# Mutating a minibinder against PptA

The target is the phenylpyruvate tautomerase PptA from Alphaproteobacteria.

Target sequence: MPIMFLSAAEGTFDQAAKDEIAEKLTDLGAECERLARTPFIRSTTYLHFCDLPAGDIYHGGKRATAKIATLLVNALEGGFDATAKEVFMERATKILGDASGQSGRVPAYVIFRDVSNISLGLFGGTATLKDLREPDPDAKPI

Starting binder sequence: GEEEEEESDAEYRARLEELAEIFFEQLISEDRLDEAREDFGADPNDERQLRLYAYSEAMSYLRENQ

Folding the sequences together gives this model.
Amino acid sequence: MPIMFLSAAEGTFDQAAKDEIAEKLTDLGAECERLARTPFIRSTTYLHFCDLPAGDIYHGGKRATAKIATLLVNALEGGFDATAKEVFMERATKILGDASGQSGRVPAYVIFRDVSNISLGLFGGTATLKDLREPDPDAKPI
Amino acid sequence: GEEEEEESDAEYRARLEELAEIFFEQLISEDRLDEAREDFGADPNDERQLRLYAYSEAMSYLRENQ
Repeated sequence: MPIMFLSAAEGTFDQAAKDEIAEKLTDLGAECERLARTPFIRSTTYLHFCDLPAGDIYHGGKRATAKIATLLVNALEGGFDATAKEVFMERATKILGDASGQSGRVPAYVIFRDVSNISLGLFGGTATLKDLREPDPDAKPI
Repeated sequence: GEEEEEESDAEYRARLEELAEIFFEQLISEDRLDEAREDFGADPNDERQLRLYAYSEAMSYLRENQ
């Protein structure tokens, strides 16, 4: 946790950039949500790169001329406090900018969707914030 | 209590806010505004962004020094 989707035009992030983004966003999310520092909990952070053909990316009603990106962050309600969300937005934007060769004003959306405990399932059962912060010490990574 | 005690969210946030204030004061007094700009993208003239950077650094510190 969190569960993330990053949408951008194919070629915005090469494989090395994707590897770097995944590592850094995983660390950032775990820090911001104060998650347990175990291989198991780390393995529960998902990131999907949703590369789209260039002809499918639009902004301002026209085909994209900027390297726009959208990062959707699904997290358990209460995991990120308001300031932690702001920190995540700033650091994630810088991570995405660096990974795509952009500086200054990076055109990346970062969108939080808080998910209640009853709306999140993993391994066929619901998960709580307490479970993510105090996991079974013997749990093996996925 | 029924569970092994952990720091409450409110207690953690209080520790974090106190440390973030200390880190913010150090950032200013030690003239490390380039660090905030380079690492975080914070405008050195924007106190809110500098405080947000300090909060970020405090979270990192607490995570590594628990």

All structures and effects on binding here are computed, not measured, and reflect how a structure prediction model judges the interface.

## 1. Candidate D9→N + G41→F + L52→F

Binder D9 forms salt bridges with target R34 and R133, G41 has no stable contact, and L52 rests against target E86 and V87. Do these mutations leave binding better or worse?

Prediction: Far worse, so the starting design stays. The binder cannot be placed reliably. Lost charge pairing or crowding by either new ring could be responsible.

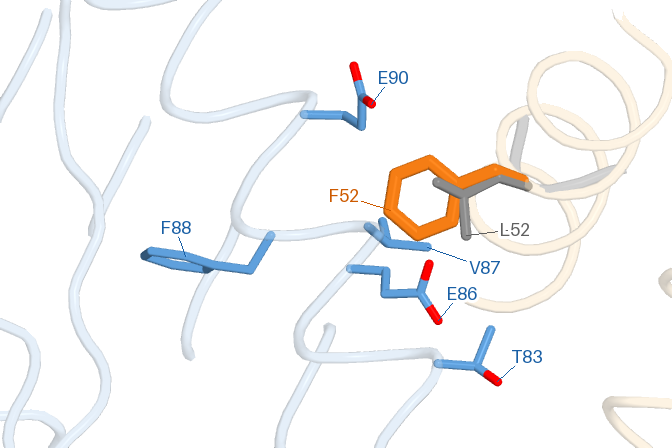
L52→F is overlaid on the earlier pose near target T83, E86, V87, F88 and E90, with the old side chain gray, the new orange and target residues blue. Each close-up shows one of several predicted models, with close polar atoms joined by dashes; the text goes by what most predictions agree on, which may be fewer bonds.

## 2. Candidate E3→D + L52→F + S60→D

Binder E3 has no steady partner, L52 touches target E86 and V87, and S60 hydrogen-bonds to target E31. Do these mutations cost any binding?

Prediction: Yes, a great deal, and no dependable complex emerges. Aspartate may repel target E31, and phenylalanine may be too bulky at position 52.

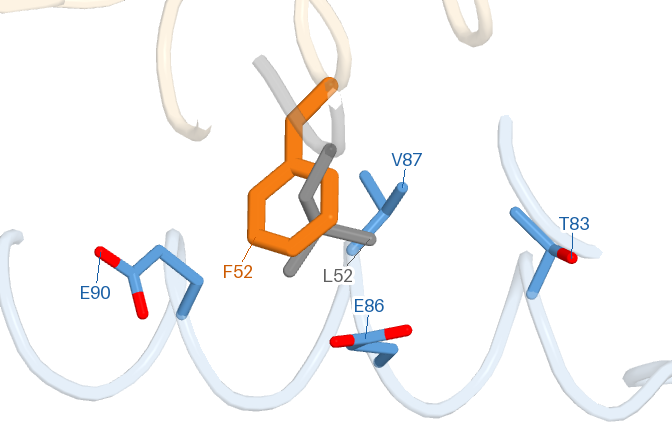
L52→F appears beside target T83, E86, V87 and E90.

## 3. Candidate E3→M + R48→H

Binder E3 makes no lasting contact, while R48, in helix 3, forms a salt bridge with target E86. Will the target be bound less tightly?

Prediction: Yes, much less tightly, with no convincing placement. The shorter, mostly neutral histidine probably cannot keep the bridge, though its effect is not isolated.

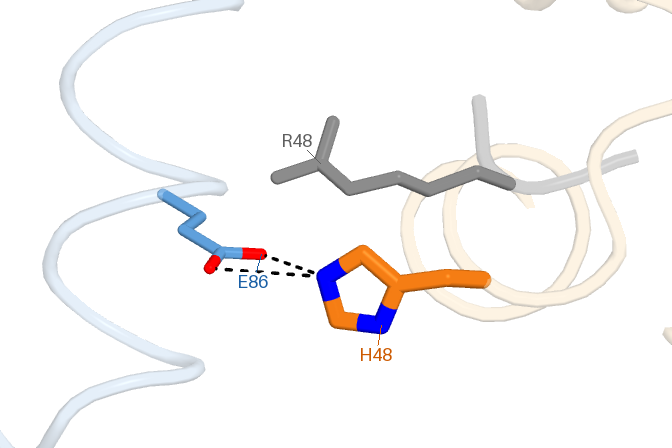
R48→H is shown with target E86.

## 4. Candidate D31→N + R63→Y + Q66→R

Binder D31 and Q66 lack stable contacts. R63, in helix 3, hydrogen-bonds to the target backbone at A30, L35 and R37, and lies against target A30, E31 and the like-charged R37. True or false: would these mutations favor binding?

Prediction: True, and this becomes the best design so far. Y63 packs against target A30, E31, R34 and R37, keeping the bonds to L35 and R37. R66 bonds to the backbone of target R34, N31 remains unengaged, and binder Y55 loses its hydrogen bond to target D81. Relief of charge repulsion, the added terminal bond or both may explain the gain.

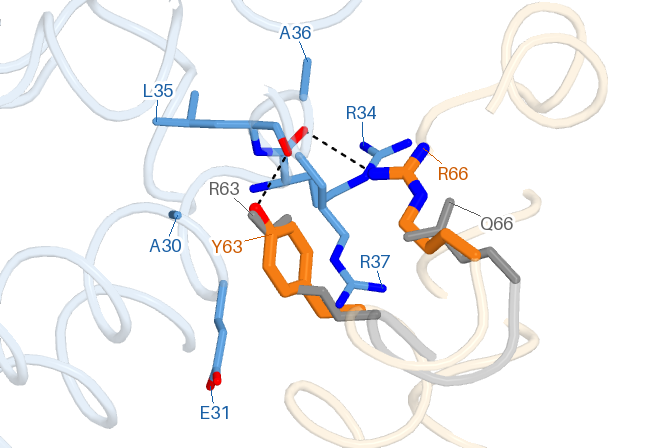
R63→Y + Q66→R are shown with target A30, E31 and R34 through R37.

## 5. Candidate Y12→P + Y63→K

Binder Y12 leans on target R34, and Y63 lies against target A30, E31, R34 and R37. Is binding better or worse than in the best design so far?

Prediction: Far worse, without a trustworthy pose. Proline may disrupt helix 1, while lysine puts positive charge back near target R37.

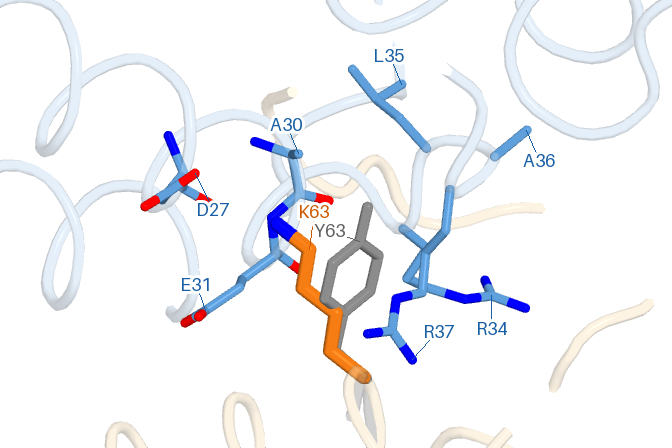
Y63→K is overlaid on the earlier pose near target A30, E31, R34 and R37.

## 6. Candidate F40→P + R48→K + E57→D

Binder F40 rests on target E90 and R91, while R48 and E57 form salt bridges with target E86 and R91, respectively. Is there a cost in binding?

Prediction: Yes, a large one, and the binder docks differently. P40 has no steady contact, K48 keeps the bridge and touches target T83 and V87, and D57 pairs with target R37. Replacing an aromatic ring with proline in helix 2 may undermine the original fit.

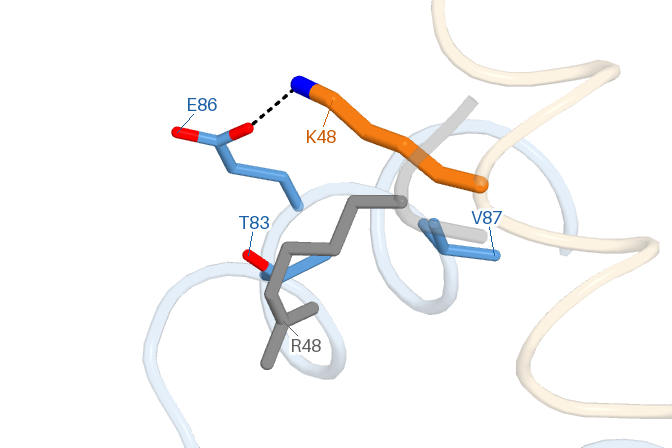
R48→K appears near target T83, E86 and V87, with the old binder overlaid on the new pose.

## 7. Candidate Y12→M + M59→I

Binder Y12 touches target R34, and M59, in helix 3, sits against target C32, A84 and V87. Will the target be held less tightly?

Prediction: No, about equally tightly, and the mutations are not kept. M12 only grazes target R34, while I59 retains methionine's partners and adds target E31. Elsewhere, binder Y55 regains its bond to target D81, but binder R13, E38 and Y63 lose contacts. The nonpolar patch seems to accept either side chain at position 59.

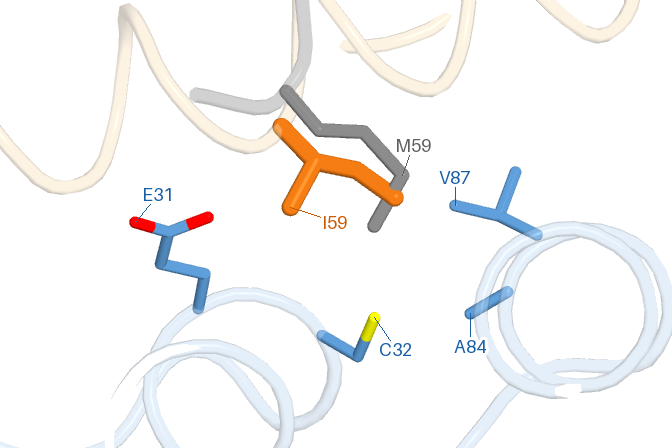
M59→I is shown with target E31, C32, A84 and V87.

## 8. Candidate E7→L + E57→L

Binder E7, in the opening loop, just brushes target R34, and E57, in helix 3, forms a salt bridge with target R91. True or false: would two leucines favor binding?

Prediction: True, and both join the best design so far. L7 hydrogen-bonds through its backbone to target R34, while L57 scarcely reaches target R91. Binder M59 gains contact with target T83, and Y63 loses its contacts with target R34 and L35. A small shift in fit may help, but the contacts do not clearly explain the gain.

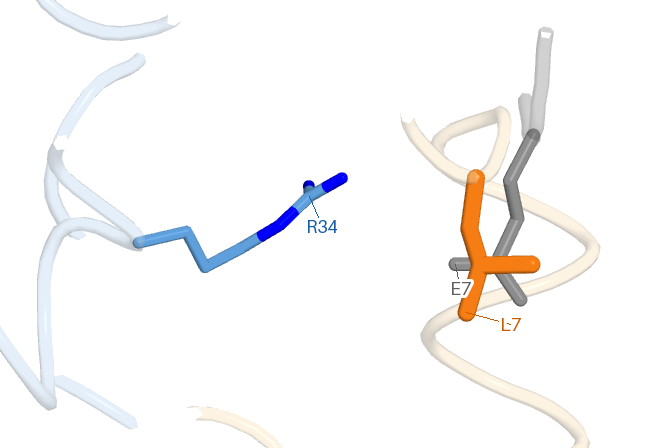
E7→L appears beside target R34.

## 9. Candidate E21→Q + I22→E + E64→A

Binder E21 and I22, in helix 1, have no steady target partners. E64, in helix 3, forms a salt bridge and a backbone hydrogen bond with target R37, but sits near the negative target E31. Does binding get better or worse?

Prediction: Neither; it looks about equal, and nothing is carried forward. A64 keeps the backbone bond, and Y63 recovers its contacts with target R34 and L35. Losing an attraction and a repulsion together may balance out.

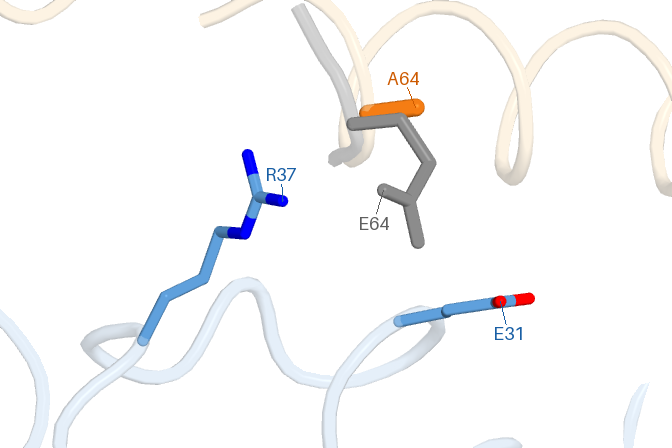
E64→A is shown with target E31 and R37.

## 10. Candidate E6→F + I22→E + E64→A

Binder loop residue E6 lies near the like-charged target E134, I22 is unengaged, and E64 pairs with target R37. Do these mutations sacrifice any binding?

Prediction: No, binding holds, though the candidate is not adopted. F6 rests against target E134, and A64 retains its backbone bond. Easing repulsion at this loop appears to bring little in this combination.

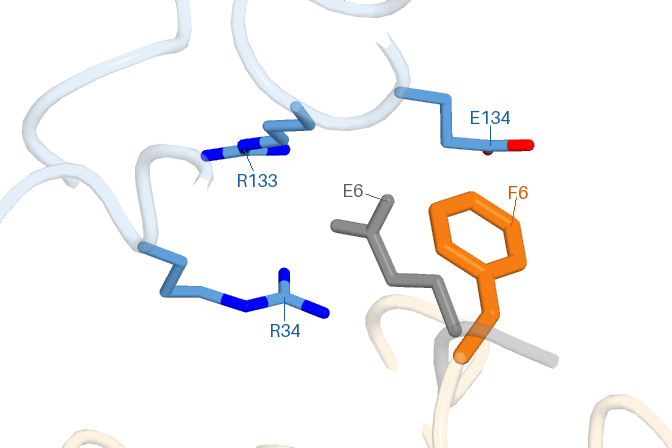
E6→F appears near target R34, R133 and E134.

## 11. Candidate D39→L + G41→R + E64→W

Binder D39, in helix 2, holds target R91 by a salt bridge and a backbone hydrogen bond. G41 skims target E90 and K94, and E64 pairs with target R37. Will binding be looser?

Prediction: Yes, far looser, with no reliable docking. Leucine cannot form the bridge, arginine may repel target K94, and tryptophan may add crowding.

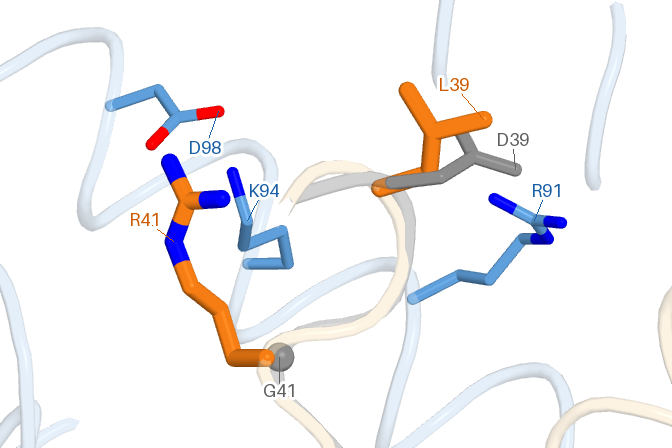
D39→L + G41→R are overlaid on the earlier pose near target R91, K94 and D98.

## 12. Candidate R13→Q + E64→A

Binder R13, in helix 1, lightly touches target D81, and E64 bridges to target R37. True or false: would this pair favor binding?

Prediction: False; binding is essentially unaffected, and neither mutation is kept. Q13 still grazes target D81, and A64 keeps its backbone bond, suggesting that neither charge is essential.

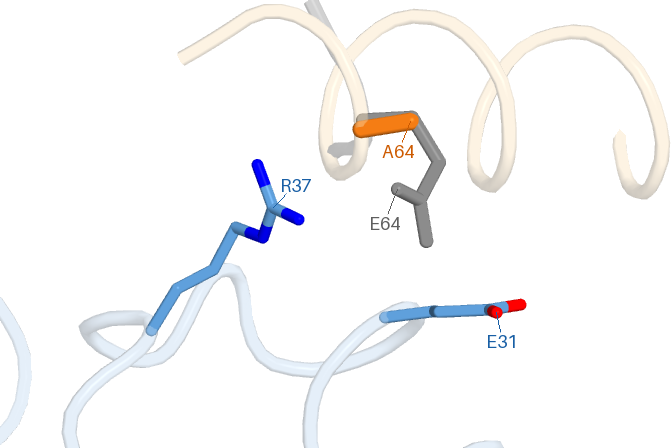
E64→A appears beside target E31 and R37.

## 13. Candidate E6→D + Y12→F + D39→E

Binder E6 is near target E134, Y12 lies on target R34, and D39 grips target R91. Do these mutations improve or worsen binding?

Prediction: They worsen it greatly. D6 has no stable partner, and F12 still meets target R34. E39 loses both links to target R91 and merely brushes K94, while binder M59 leaves target T83. Aspartate's shorter reach may matter as much as its charge.

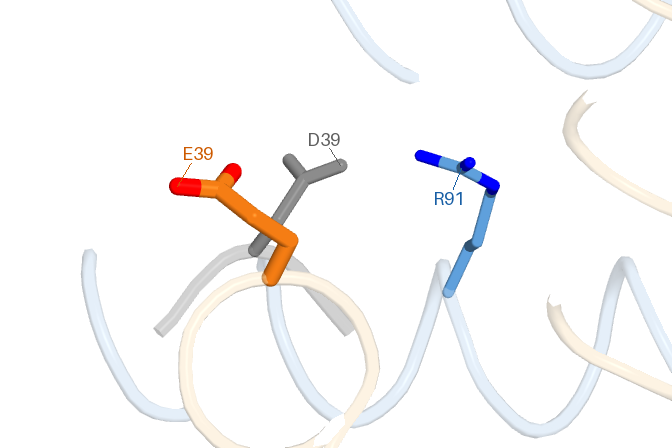
D39→E is shown with target R91.

## 14. Candidate D39→H + F40→K

Binder D39 bonds to target R91, and F40 presses against target E90 and R91. Does replacing both cost any binding?

Prediction: Yes, a lot. H39 only skims target R91 and K94, K40 hardly reaches target E90 and K94, and binder S60 loses its bond to target E31. This largely basic patch probably suits an acid and a ring better than added positive charge.

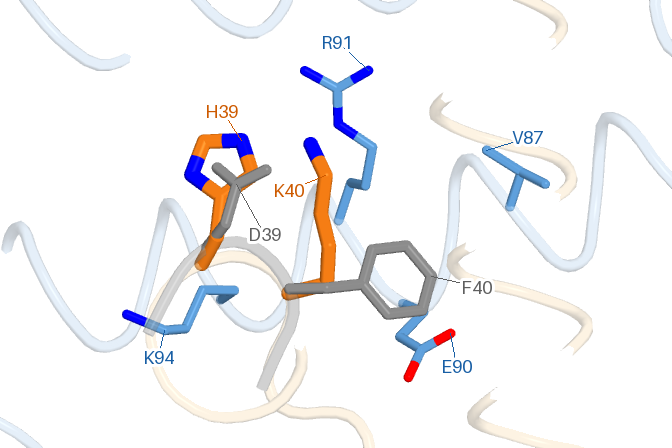
D39→H + F40→K appear with target V87, E90, R91 and K94.

## 15. Candidate F24→Y + E64→A

Binder F24, in helix 1, has no lasting target contact, while E64 pairs with target R37. Will the target be bound less tightly?

Prediction: No, about as tightly, and the best design so far stands. Y24 stays unengaged, A64 keeps its backbone bond, and Y63 regains target R34 and L35. The salt bridge again seems dispensable.

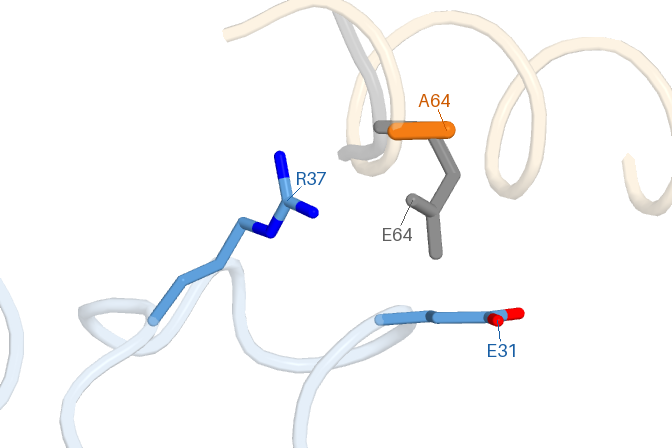
E64→A is drawn near target E31 and R37.

## 16. Candidate E38→R + L52→G + Y55→S

Binder E38 bonds through its backbone to target K94, L52 touches target E86 and V87, and Y55 rests on target T83. True or false: would these mutations favor binding?

Prediction: False; they strongly disfavor it, leaving no credible pose. The smaller side chains probably strip packing from helix 3, glycine may loosen that helix, and arginine may repel target K94.

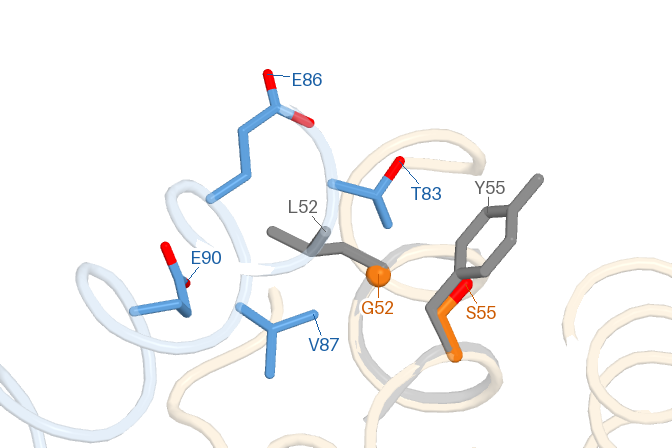
L52→G + Y55→S are overlaid on the earlier pose near target T83, E86, V87 and E90.

## What does this target want from a binder?

The best design overall is candidate 8, carrying E7→L + D31→N + E57→L + R63→Y + Q66→R. It is predicted to bind far better than the starting design.

Final sequence: GEEEEELSDAEYRARLEELAEIFFEQLISENRLDEAREDFGADPNDERQLRLYAYSLAMSYLYENR

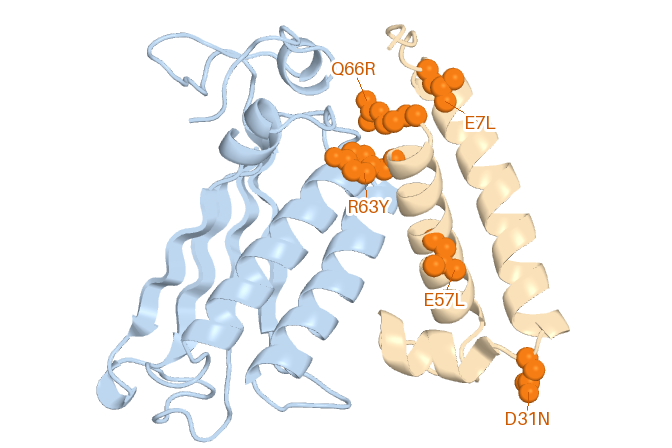
The final complex shows the target in pale blue, the binder in pale orange and the mutated side chains as orange spheres.

The predictions favor a short acid at binder position 39 and an aromatic ring at 40, both engaging target R91. Along helix 3, they favor keeping R48, the packing of L52, Y55 and a hydrophobic residue at 59 around target T83 and V87, and the small hydrogen-bonding S60. Near target R34 through R37, they favor binder L7, a neutral aromatic at 63 and an arginine at 66 that reaches the target backbone. Position 64 tolerates alanine.

They disfavor prolines in the contacting helices, replacing D39, phenylalanine or glycine at 52, an acid at 60 and positive charge at 63. Because every candidate combines mutations, these single-position preferences remain inferences.